# Designing a minibinder against a Paenibacillus DinB superfamily protein

Target sequence: MNDGQLDEFLLISKHRLVSHYQVKLLSCLQCTSPEMLWDQESEGENCIGSIVLHIIAHVDRNTKRLSNPDTRFNQGIETHFPNEPMSKLELIARVTESFEALGVAIDQSHSKNHSSMYDLYHLVEHTAYHSGQVIDRVQRHAVSICAARAE

Starting binder: DDDDEDDEEFDKAIEKLLDKALKKALKSKDPFDKFFAALYKIAKLYFKHYGLDYDDDDDLDDEERERRLRLFERFLKRVMKLLRRLQKALKLQ

All structures and binding outcomes here are computed predictions, not laboratory measurements.

## The binder's second and third helices

The first design combines F32->L and R68->L, and predicted binding is unchanged. Binder L32 still lies against target R16, and L68 against target Y118, so neither contact seems to need its original side chain. The starting binder remains the template.

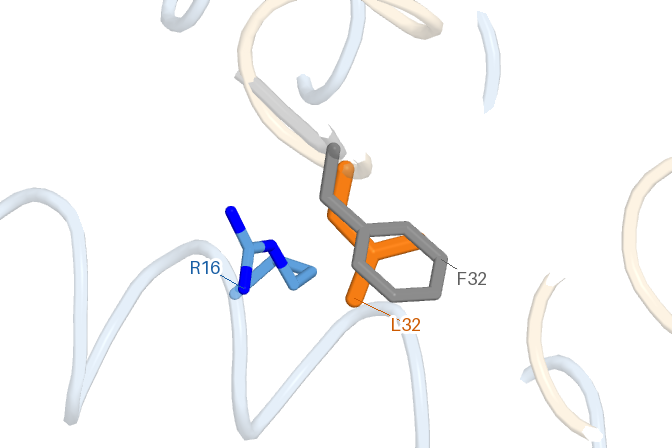
F32->L beside target R16, with the old side chain gray, the new one orange and target residues blue. Each close-up shows one of several predicted models, with close polar atoms joined by dashes; the description keeps to bonds found in a majority of the models.

L60->I, R68->P, F72->K and E73->R together are predicted to weaken binding sharply, and no reliable pose emerges. Binder F72 normally nestles against target M117, Y118 and Y121, a patch that probably suits lysine poorly. Proline could also disrupt helix 3.

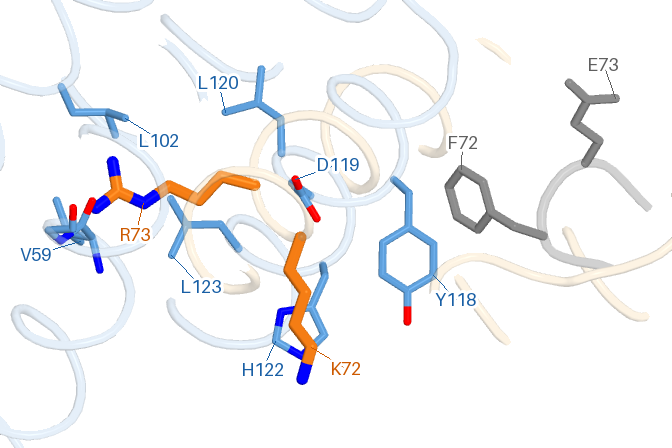
F72->K and E73->R overlaid on the template's pose, near target Y118, D119 and H122.

D33->H, Y40->A and A43->R are predicted to be harmless, although the binder shifts. Its position 33 loses salt bridges to target R16 and K24, and position 40 loses target H126 and Y129. Binder R43 may compensate by pairing with target E125 and lying against Y118 and Y121. The template stays.

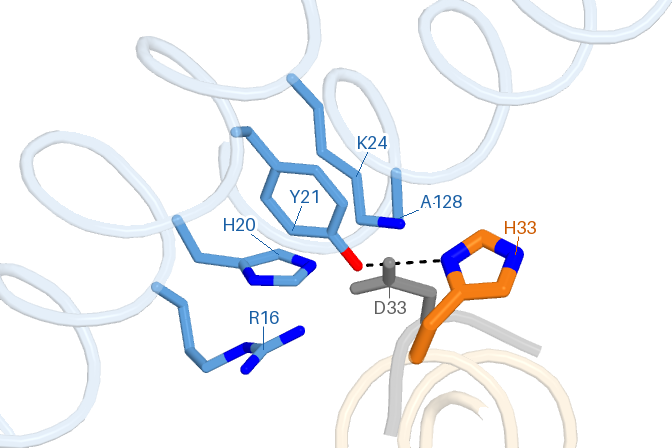
D33->H among target R16, H20, Y21, K24 and A128.

With F32->L and E73->V, predicted binding is greatly improved. Binder L32 keeps its contact with target R16, while V73 gives up the glutamate's hydrogen bond to target H114 and finds no steady partner. The contacts don't explain the gain. Both mutations enter the template.

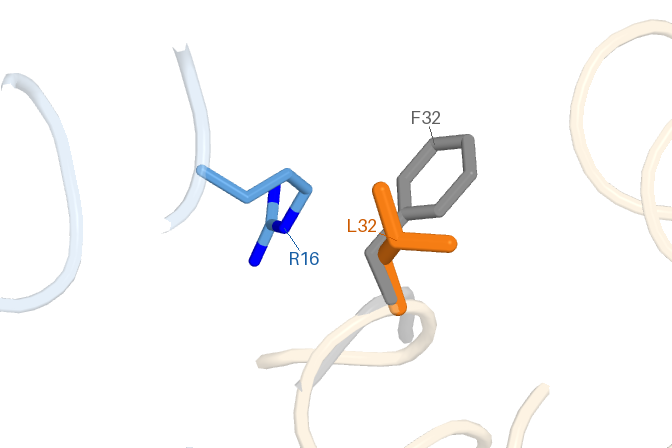
F32->L next to target R16.

Adding L39->M, L76->F and Q87->M is expected to hurt badly. Binder M39 still touches target E125, M87 makes no lasting contact, and F76 reaches beyond target Y121 to M1, F9 and M117. Nothing here accounts for the drop, but wider contact evidently guarantees little.

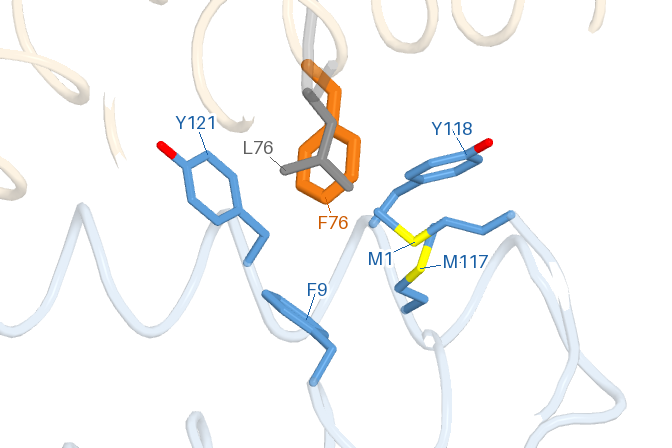
L76->F with target M1, F9, M117, Y118 and Y121.

L60->M with R68->K is predicted to be very harmful, leaving the binder's placement uncertain. In the template, L60 only grazes target R72, and R68 rests on target Y118. Lysine keeps the charge but lacks arginine's flat end, which may matter against a ring, though either mutation could be responsible.

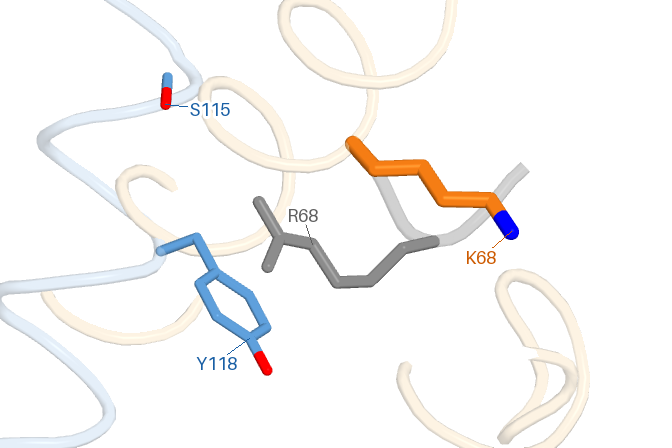
R68->K overlaid on the template's pose, beside target S115 and Y118.

## The acidic loop and its neighbours

For D33->I, K44->N and D56->E, predicted binding is strongly reduced, with no trustworthy pose. Isoleucine cannot reproduce binder D33's polar bonds to target R16, H20, Y21 and K24, and asparagine removes a salt bridge to target E78. The longer E56 may also fit poorly where aspartate bonds to target R61 and the G76 backbone.

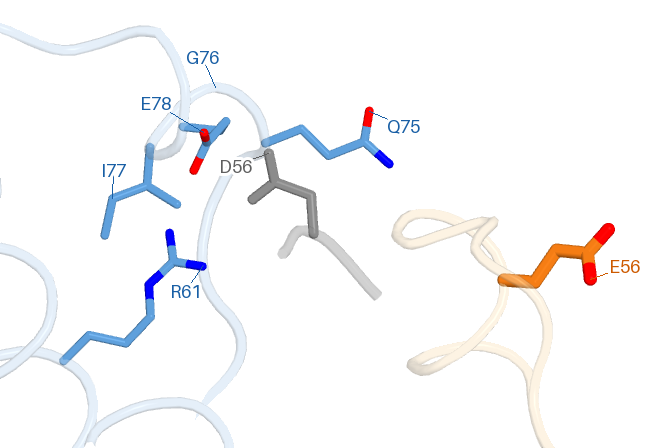
D56->E overlaid on the template's pose, near target R61, Q75, G76 and E78.

The design with Y54->L, D55->F and D59->E is predicted to bind far more weakly and cannot be placed with confidence. Binder Y54 lies against target Y118 and H122 and hydrogen-bonds to E125, while binder D55 bonds to target H122. The nonpolar replacements cannot make those side-chain bonds. Binder D59's bond to target Q75 may suffer too.

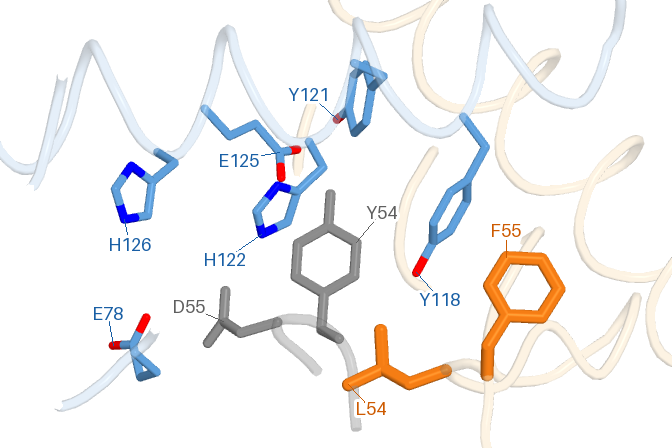
Y54->L and D55->F overlaid on the template's pose, near target E78, Y118, H122 and E125.

Y54->H plus D58->Y is expected to hurt severely, again without a dependable pose. Histidine is probably too short to match tyrosine's reach to target E125. Binder position 58, meanwhile, loses the charge that pairs it with target R61 and R65.

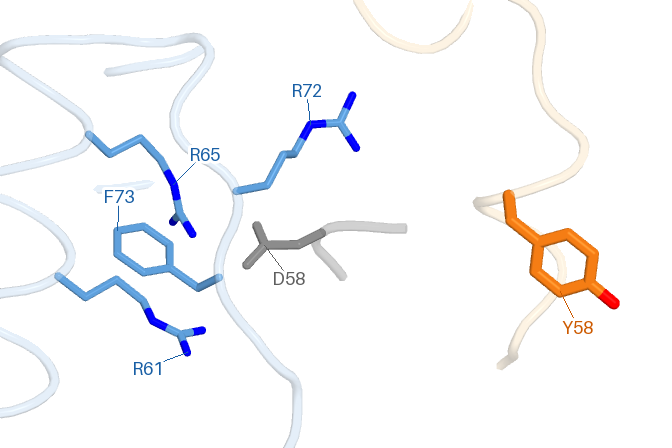
D58->Y overlaid on the template's pose, among target R61, R65, R72 and F73.

Predicted binding falls steeply with D58->I, F72->W and L76->Y, and the binding mode is unresolved. The acid facing target R61 and R65 is gone, and two enlarged side chains may crowd the surface around target Y121. These effects can't be separated.

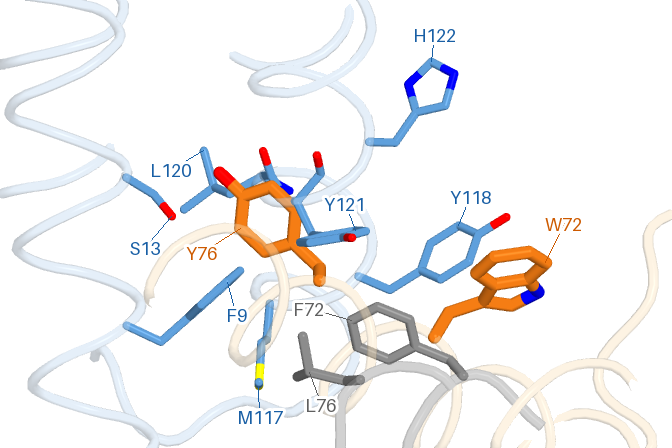
L76->Y and F72->W overlaid on the template's pose, near target F9, M117, Y118 and Y121.

D53->N, D58->E, R68->F and L76->F are predicted to strengthen binding, and all four join the template. Binder N53 gains a hydrogen bond to target E78. Binder E58 loses target R61 but retains the salt bridge to R65 and the bond to the F73 backbone. On helix 3, F68 rests on target Y118, and F76 spans target M1, F9, M117 and Y121. L76->F also appeared in a much poorer design, so its own contribution is unclear.

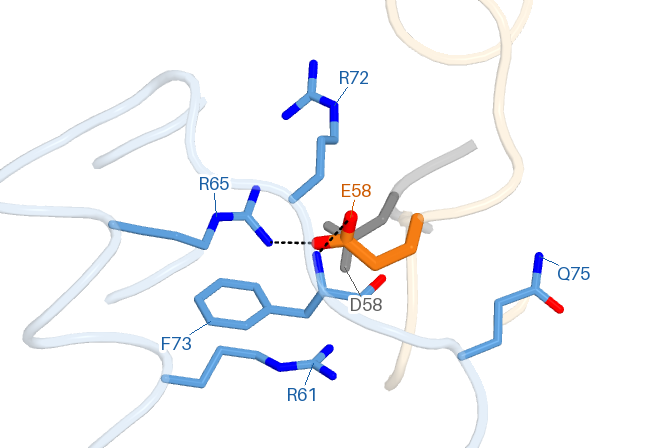
D58->E with target R61, R65, R72, F73 and Q75.

## Across the helices and loops

L39->F, Y40->F, D56->P and E58->F are predicted to weaken binding substantially. The binder moves, with both new helix 2 rings meeting target Y121 and position 40 leaving target H126 and Y129. Its loop loses salt bridges to target R61 and R65, and its D30 parts from target K24. The new packing apparently cannot replace these polar anchors.

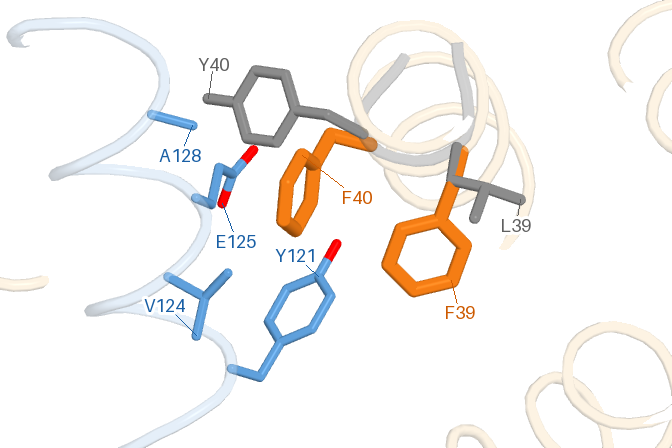
Y40->F and L39->F near target Y121, V124, E125 and A128, with the template overlaid on the new pose.

D30->E, D57->T and D59->G are expected to help, and this design becomes the template. Binder E30 preserves the salt bridge to target K24, and T57 trades one with target R65 for contact with target Y118. Binder G59 only brushes target Q75, which binder D56 and E58 now touch. A less acidic, more flexible loop may settle better, though no mutation is tested alone.

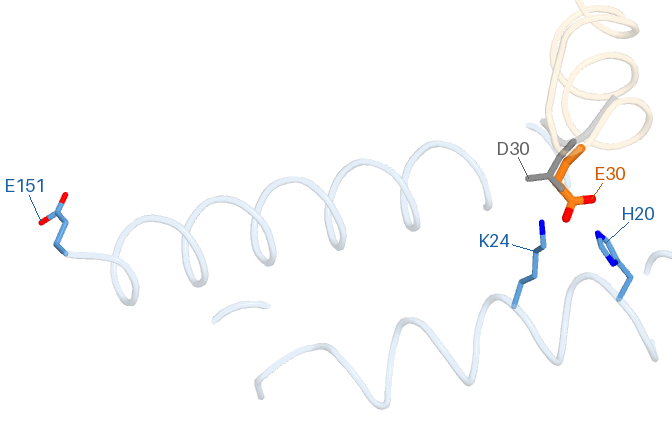
D30->E with target H20, K24 and E151.

Combining F36->Y, D56->L and F75->M leaves predicted binding much reduced and the pose in doubt. Binder F36 sits on target V124 and E125, where a hydroxyl may not fit. Leucine lacks the small polar group that likely suits binder position 56, beside the target's G76 backbone. Binder F75 has only marginal contact with target E125 to lose.

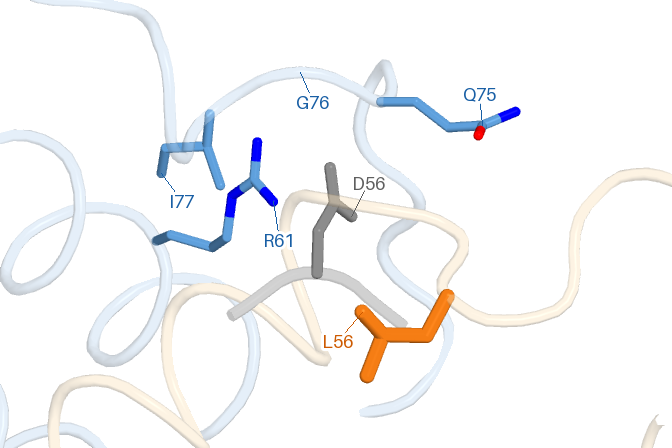
D56->L overlaid on the template's pose, near target R61, Q75, G76 and I77.

L39->M with K77->P makes no real difference to predicted binding, so the template stays. Binder M39 only skims target Y121 and E125, while binder F36 picks up target Y121. Position 77 has no steady target contact either way, and proline is tolerated there despite the helix.

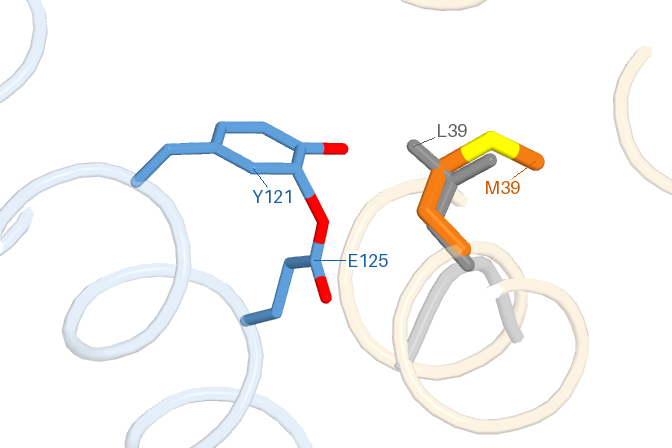
L39->M beside target Y121 and E125.

## The interface as a whole

The best design overall is the template produced by D30->E, D57->T and D59->G. It also carries F32->L, E73->V, D53->N, D58->E, R68->F and L76->F. Its interface is confidently modelled, and its predicted binding is far stronger than the starting binder's.

Final binder: DDDDEDDEEFDKAIEKLLDKALKKALKSKEPLDKFFAALYKIAKLYFKHYGLNYDDTEGLDDEERERFLRLFVRFFKRVMKLLRRLQKALKLQ

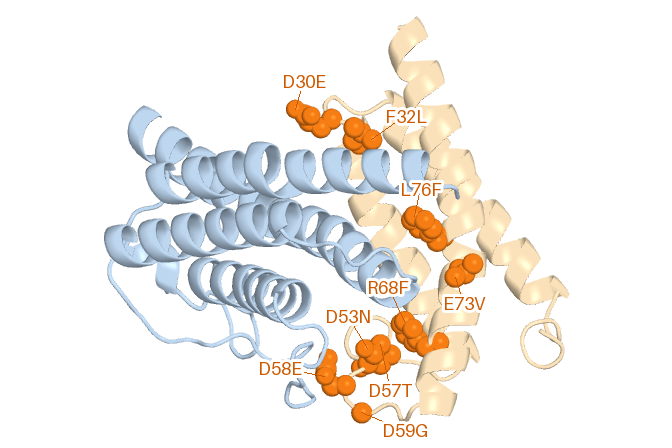
The final complex, with the target pale blue, the binder pale orange and side chains that differ from the start as orange spheres.

The predictions favor a hydrophobic face on helix 3, with binder F68, F72 and F76 covering target M117, Y118 and Y121, and V73 beside target H114. On helix 2, binder F36 and Y40 cover the target from V124 to Y129, while binder E30 and D33 meet target K24 and, for D33, R16. Positions 33 and 40 have some latitude, given the neutral design that also added R43.

In the loop, the predictions favor binder Y54 against target H122 and E125, D56 by the target's G76 backbone, and an acid at 58 facing target R65. The other acids are not all needed, since N53, T57 and G59 appear in improved designs.

The mutations to avoid are uncharged replacements at binder position 58 and those tried at 54, 55, 56, 60 and 72. Each appears only in designs with much weaker predicted binding, but always alongside other mutations, so individual blame remains an inference.